Target: STAS domain-containing protein from Micromonosporaceae (possibly one domain of it)

Target sequence: MTATLAVGATLTRADIPALCADLALLLRDHPARVVVIDVAVARPDVVTAEAVARLRLTARRHGSRLVVTGAGPDLVGLLNLLGLGPGDP

Starting nanobody, numbered sequentially along the chain: QVQLVESGGGLVQPGGSLRLSCAASRSLGFAKYTGWYRQAPGKERESVASHRLFEDPKYADSVKGRFTISRDNAKNTVYLQMNSLKPEDTAVYYCTTGRFSEPEPSWGQGTQVTVSS

In silico complex, binder last:
């Protein structure tokens, strides 16, 4: 079963370590091969991009592939500029 | 821990509606659960609504069909929509959240709801 988790509009850089810890513990309790991160309501900025990057690493360390949904053109462009494309397997 | 502040309480006539809000001072992250409790004078605190990740919301029998818990990630806020209010719904309402990465739940200080003719 695919887990879908939302990233909100109020995320700050200081929140990212705790968000990654949430994902790690969630995957320990609910193992999944794919985690879907919905960023539709997130701001299209570097903080969101950093969160996606660090969540992707966290998912990989726990045997999961992170897929991003809901990214608008500005966020997609930012992720691509940083080498973090939303569909990266 | 996140700070939670409830609002939206007040005095309302029987049959009326209120929407309680629970604003969080920080991202709720991938919340393990969110919930609302209430406590009337001289009574024990009781669960009113709860929503665990990957599960359907659960409600106390006394409020089923009248109350709805929800969350707005854009505003980092949890809601309790209360319809068809009755005098027995009179209580202080408390919001609570839990995160996977935190061992203890966060609680607000409460908001008073009074339903009277």
């Amino acid at each position: 079963m695919t887990a879908t988790l939302a990233v909100g509009a109020t995320l700050t850089r200081a929140d990212i370590p705790a968000l990654c810890a949430d994902l790690a513990l969630l995957l320990r309790d609910h193992p999944a091969r794919v985690v879907v991160i919905d960023v539709a309501v997130a701001r299209p900025d570097v903080v969101t991009a950093e969160a996606v990057a660090r969540l992707r690493l966290t998912a990989r360390r726990h045997g999961s592939r992170l897929v991003v949904t809901g990214a608008g053109p500005d966020l997609v462009g930012l992720l691509n500029l940083l080498g973090l494309g939303p569909g990266d397997p | 821990q996140v700070q939670l502040v409830e609002s939206g309480g007040g005095l309302v006539q029987p049959g009326g509606s209120l929407r309680l809000s629970c604003a969080a001072s920080r991202s709720l992250g991938f919340a393990k659960y969110t919930g609302w409790y209430r406590q009337a004078p001289g009574k024990e605190r009781e669960s009113v609504a709860s929503h665990r990740l990957f599960e359907d919301p659960k409600y106390a029998d006394s409020v089923k069909g009248r109350f709805t818990i929800s969350r707005d990630n854009a505003k980092n806020t949890v809601y309790l929509q209360m319809n068809s209010l009755k005098p027995e719904d009179t209580a202080v309402y408390y919001c609570t959240t839990g995160r996977f990465s935190e061992p203890e739940p966060s609680w607000g200080q409460g908001t008073q709801v009074t339903v009277s003719s």

Nothing here is measured experimentally; all structures and binding effects are computational predictions.

## Design 1

True or false: S27Y in CDR1 with L53I in CDR2 weakens the nanobody's predicted binding.

Prediction: False, it strengthens, and this design becomes the reference. S27 rests against target D15. The larger Y27 also reaches target G8, L11 and L19 and hydrogen bonds to the backbone of A6 and G8. I53 only grazes target L5 and L26, where L53 sits firmly. The tyrosine seems the likelier source of the gain, but neither substitution is tested alone.

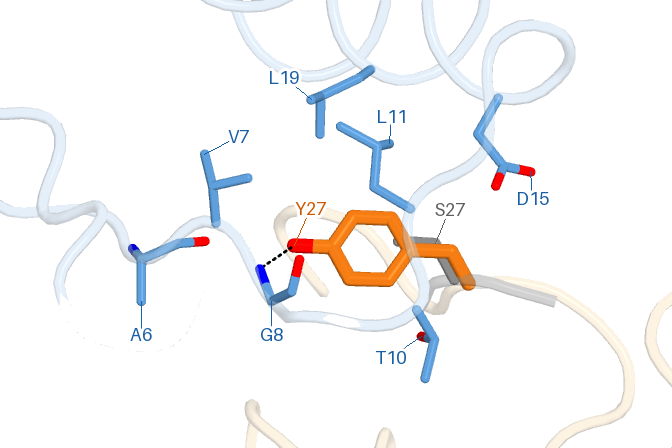
S27Y near target A6, G8, L11, D15 and L19, with the old side chain gray, the new one orange and target residues blue. These views use one predicted model apiece and draw its polar contacts as dashes; the text counts only contacts that most of the models share.

## Design 2

Assume G29A in CDR1 and F100M in CDR3 are introduced. Is binding predicted to drop?

Prediction: Yes, sharply, and no reliable pose emerges. In the reference, G29 lies lightly against target L19 and D22, while F100 covers target D22, L25, L26 and H30. Alanine may restrict the loop, or flexible methionine may replace the flat ring poorly; the effects cannot be separated.

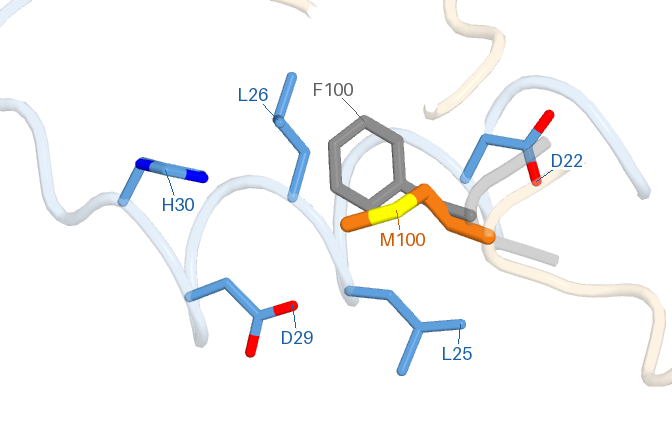
F100M beside target D22, L25, L26, D29 and H30.

## Design 3

Does P103R in CDR3 improve the modelled fit to the target?

Prediction: No, binding is essentially unchanged, and the reference stays. Neither proline nor arginine makes lasting contact with the target, so the added positive charge apparently finds no partner.

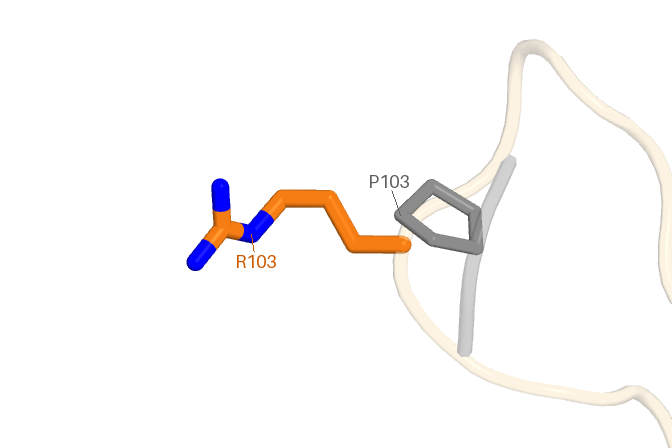
P103R, with no target residue near enough to draw.

## Design 4

True or false: S101K in CDR3 makes the nanobody a weaker binder in the model.

Prediction: True, it becomes weaker. S101 hydrogen bonds to target D22 through its side chain and backbone. Lysine might seem a natural partner for aspartate, but K101 lies against target A21 and L25 without those bonds. Binder R99 also stops packing against D22, and F100 leaves target H30. A short hydroxyl side chain seems to suit this spot better than a long, charged one.

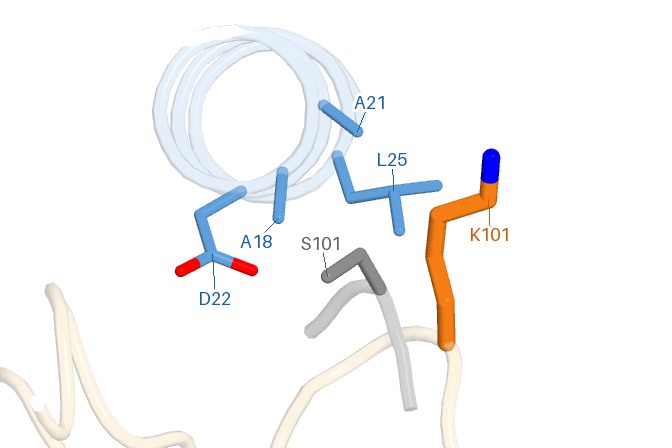
S101K beside target A18, A21, D22 and L25.

## Design 5

Suppose the binder carries Y27H and R99D. Is binding expected to fall?

Prediction: Yes, steeply, with no dependable pose. Histidine is shorter than the tyrosine that spans target G8, L11, D15 and L19. In CDR3, R99 forms a salt bridge with target D22, so aspartate there could turn attraction into repulsion. Either change, or both, may be responsible.

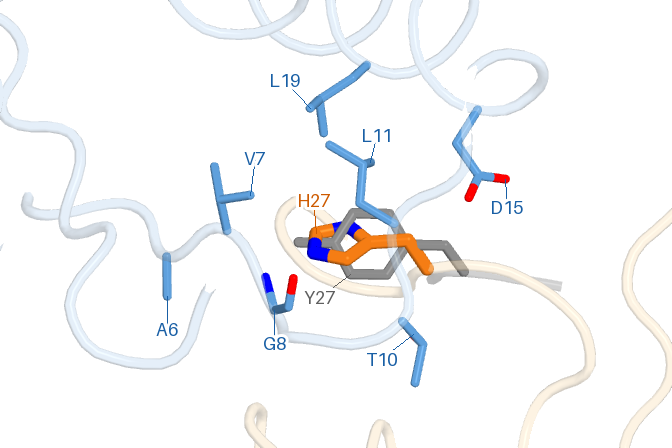
Y27H near target A6, G8, L11, D15 and L19.

## Design 6

Do K32R in CDR1 and S101F improve predicted complementarity with the target?

Prediction: No, binding worsens. Binder position 32 has no persistent target contact with either side chain. F101 leans on target A18 and D22 but loses serine's hydrogen bonds, and F100 slips off target H30. This suggests that bulk cannot replace the polar pairing, although K32R may contribute.

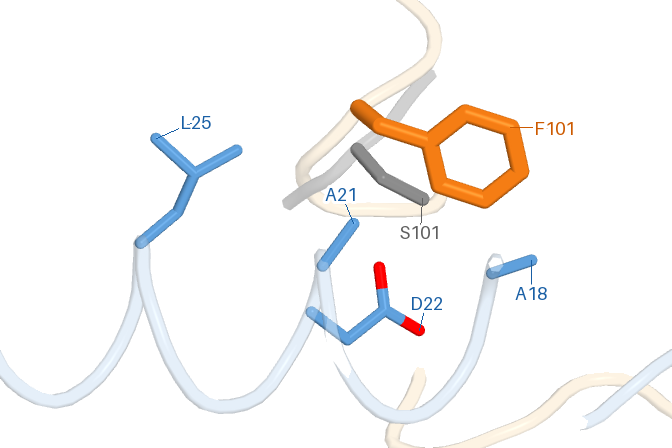
S101F beside target A18, A21, D22 and L25.

## Design 7

True or false: G29Y with F30Y, both in CDR1, weakens modelled binding.

Prediction: True, by a wide margin, and the pose is uncertain. F30 normally nestles among target L5, L19, L23 and L55, next to D22. Tyrosine would bring a hydroxyl into that mostly oily pocket, while a ring replacing G29 could crowd the loop. Neither explanation is tested separately.

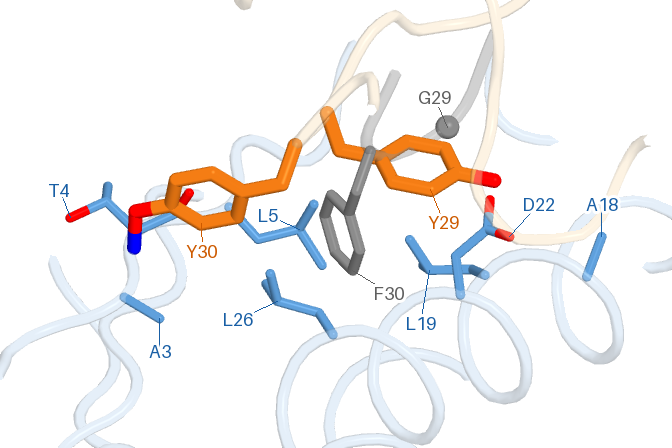
G29Y and F30Y near target L5, L19, D22 and L26.

## Design 8

Assume G29E is introduced alone. Is binding predicted to drop?

Prediction: No, it rises, and this design becomes the reference. Where glycine only brushes target L19 and D22, E29 rests on target V7 and hydrogen bonds to the backbone of G8. Binder Y27 gives up target A6 and G8, instead packing against A18 and bonding to its backbone. Binder R26 gains a salt bridge with target D15. The benefit probably reflects this wider rearrangement of CDR1 as well as glutamate's own contacts.

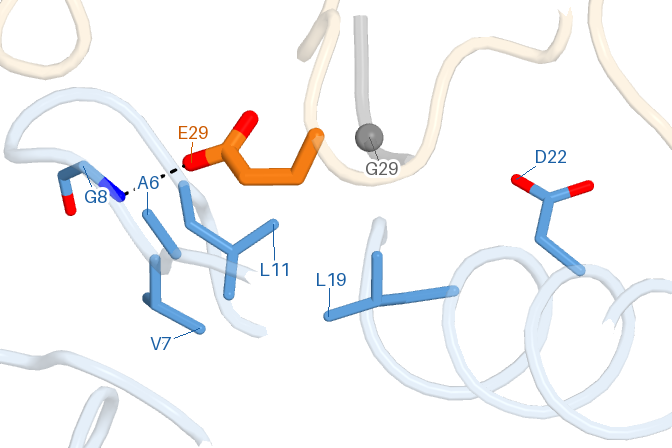
G29E near target A6, V7, G8, L19 and D22.

## Design 9

Do F100W and S101G give a better computed fit at the interface?

Prediction: No, binding is much worse. W100 keeps phenylalanine's contacts with target L25, L26 and D29 but trades H30 for D22. G101 merely skims L25, without serine's hydrogen bonds to D22. The salt bridge from binder R99 to D22 disappears, as does the hydrogen bond from framework N76 to target T10. Losing the polar grip on D22 is a plausible cause, though tryptophan's share is unknown.

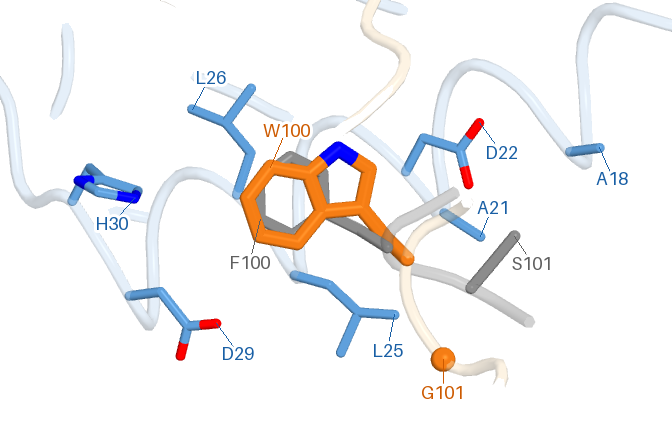
F100W and S101G beside target A21, D22, L25, L26, D29 and H30.

## Design 10

True or false: F30I lowers the nanobody's predicted affinity.

Prediction: True, and greatly. In the reference, F30 reaches target L5, L19, L23, I37 and L55. Isoleucine keeps L5, L19 and L23 but touches D22 and L26 in place of I37 and L55. Binder F100 also loses target D29 and H30. Being hydrophobic is apparently not enough: the pocket seems to need the ring's reach.

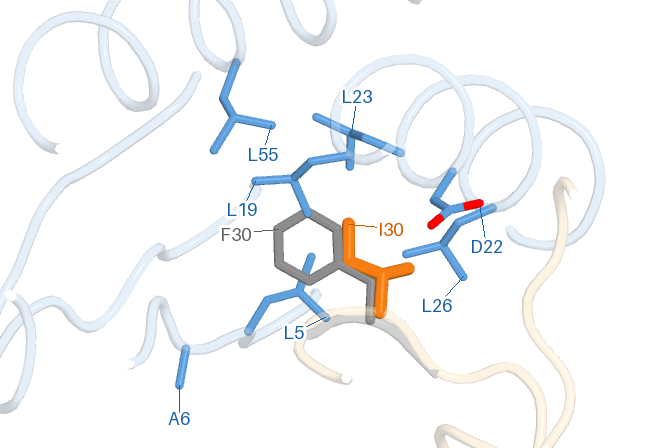
F30I among target L5, L19, D22, L23, L26 and L55.

## Design 11

Suppose F54G is made in CDR2. Is binding expected to decline?

Prediction: Yes, severely. F54 bridges target M1, the strand residues A3 and L5, and L26 and H30 at the helix's end. Glycine keeps none of these contacts. Binder F100 picks up target D22, but that seems small compensation for leaving a largely nonpolar patch uncovered.

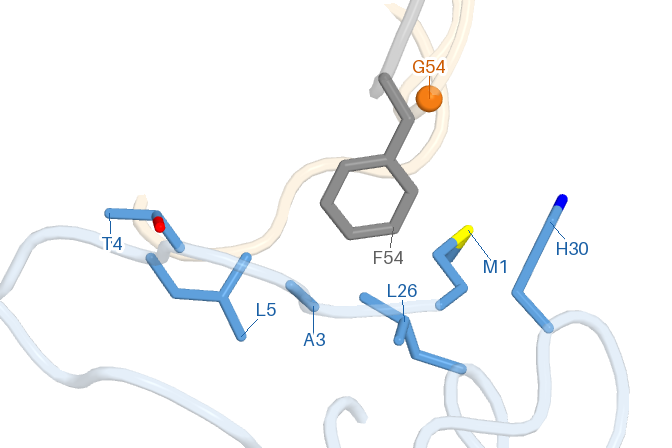
F54G near target M1, A3, L5, L26 and H30.

## Design 12

Does S101D improve the modelled match to the target?

Prediction: No, binding is far worse. The nanobody adopts a different pose, with a backbone-to-backbone hydrogen bond between D101 and target V68. Serine's bonds to target D22 are gone. Placing a negative charge beside D22 probably disfavors the original arrangement.

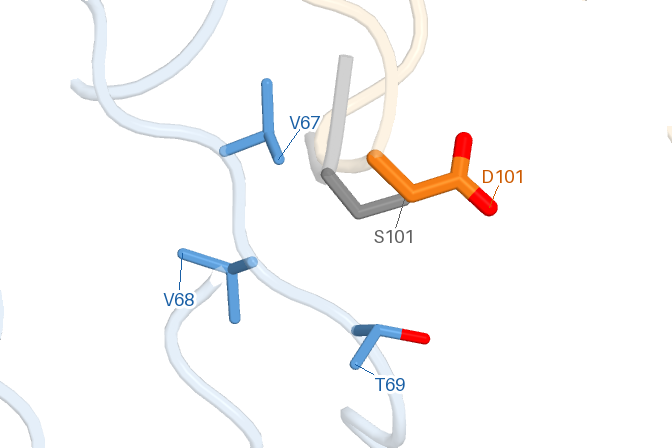
S101D near target V67, V68 and T69, with the old binder overlaid on the new pose.

## Design 13

True or false: E29V makes the nanobody a poorer binder in the model.

Prediction: True, much poorer. V29 sits against target L5 and A6, giving up glutamate's contact with V7 and its hydrogen bond to the G8 backbone. Framework N76 also comes away from target T10. A short, branched, nonpolar side chain seems ill suited to engaging this target loop.

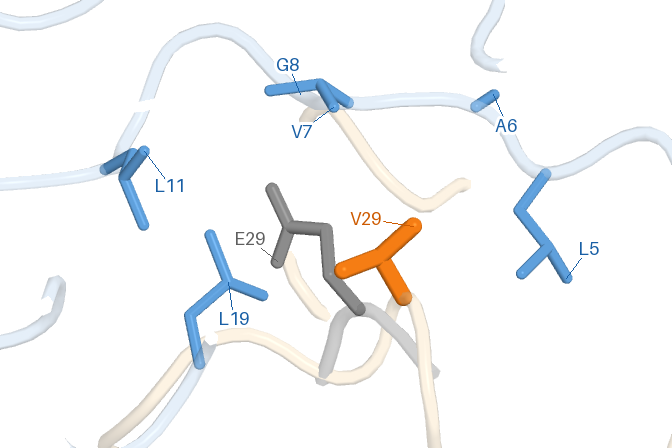
E29V beside target L5, A6, V7 and G8.

## Design 14

Assume R99I is introduced. Is binding predicted to drop?

Prediction: Yes, heavily. Arginine packs against target D22 and pairs with its charge, whereas the shorter, uncharged isoleucine hardly reaches it. Binder R26 switches its salt bridge from target D15 to D22, and Y27 loses its packing against target A18. The substitution thus appears to disturb CDR1 as well as removing a favorable pairing.

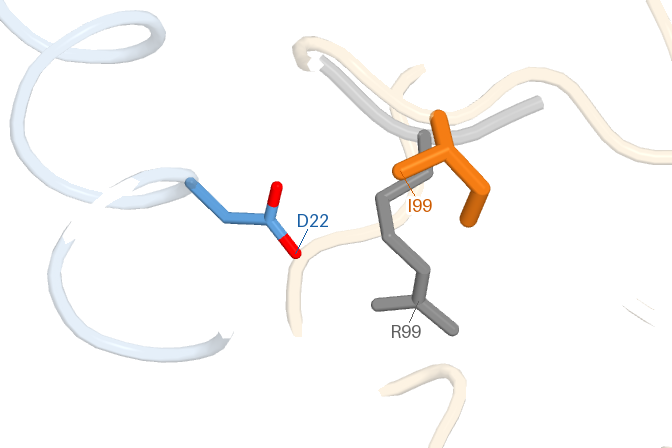
R99I beside target D22.

## Design 15

Does T34M in CDR1 improve predicted complementarity with the target?

Prediction: Yes, binding improves, and this design becomes the reference. Neither threonine nor methionine touches the target consistently, so the contacts do not explain the gain. Methionine might support the binding loops from within the nanobody, but that is conjecture.

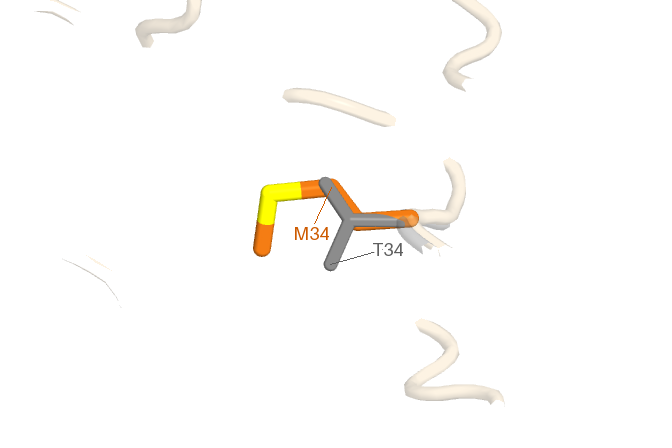
T34M, with no target residue close enough to show.

## Design 16

True or false: F30L with F54I weakens computed binding.

Prediction: True, it becomes far weaker. Like isoleucine earlier, leucine at binder position 30 falls short of target I37 and L55. I54 retains target M1 and H30 but loses A3, L5 and L26, and binder F100 leaves H30. Both smaller side chains seem to cover their sites less fully than phenylalanine, though the cost cannot be divided between them.

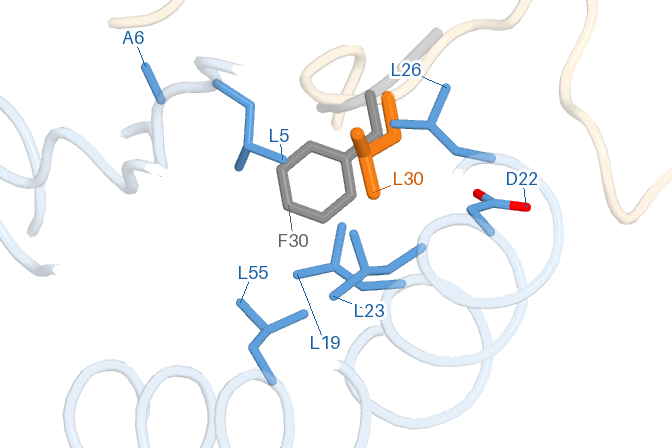
F30L among target L5, L19, D22, L23, L26 and L55.

## Design 17

Suppose F54M and R99K are combined. Is binding expected to fall?

Prediction: Yes, a long way. M54 holds on to target M1, A3 and H30 but misses L5 and L26. K99 keeps the positive charge yet scarcely meets target D22, which R99 packs against in the reference. Binder F100 again loses target H30. Similar chemistry may not make up for a different shape, although neither substitution is isolated.

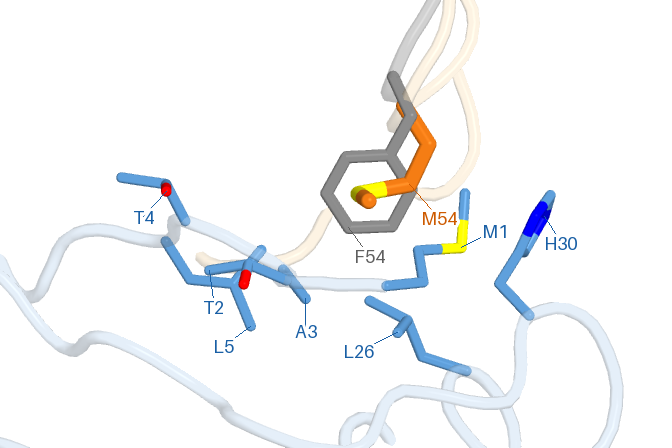
F54M near target M1, A3, L5, L26 and H30.

## What the predictions favor

The best design overall is design 15, carrying S27Y, G29E, T34M and L53I. It is predicted to bind far better than the starting nanobody, with a confidently modelled interface.

Final sequence: QVQLVESGGGLVQPGGSLRLSCAASRYLEFAKYMGWYRQAPGKERESVASHRIFEDPKYADSVKGRFTISRDNAKNTVYLQMNSLKPEDTAVYYCTTGRFSEPEPSWGQGTQVTVSS

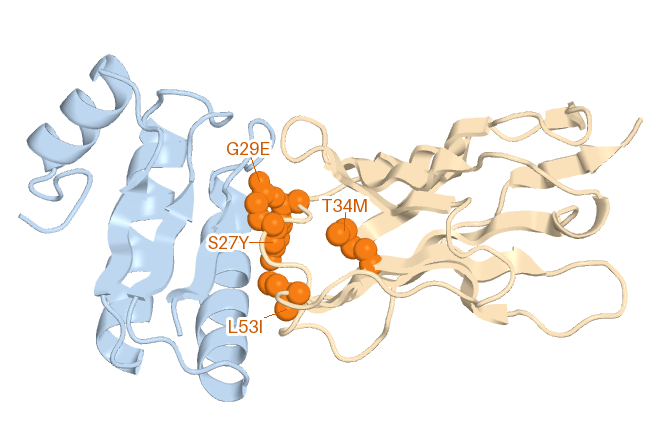
The final complex, with the target pale blue, the binder pale orange and side chains that differ from the start as orange spheres.

The predictions favor aromatic rings on the target's hydrophobic face. Binder F30 reaches between strand and helix to target I37 and L55, and F54 covers target M1, A3, L5, L26 and H30. Every design replacing either ring fares much worse. F100 lies along the target helix from D22 to H30, though it is only ever changed alongside another residue.

Polar contacts surround this core. Target D22 appears to want a small hydrogen-bonding serine at binder position 101 and an arginine at 99, although in the final design R99 packs against it without a salt bridge. In CDR1, Y27 lies along the helix and hydrogen bonds to target A18, L19 and D22, E29 bonds to the backbone of target G8, and R26 pairs with target D15. Framework N73, A74 and N76 add contacts with target A6, V41 and T10, respectively. Methionine is favored at binder position 34 for reasons the contacts leave open.

The predictions argue against shrinking F30 or F54, putting valine at binder position 29, removing the arginine at 99, or giving position 101 a bulky or charged side chain, especially an acidic one facing target D22.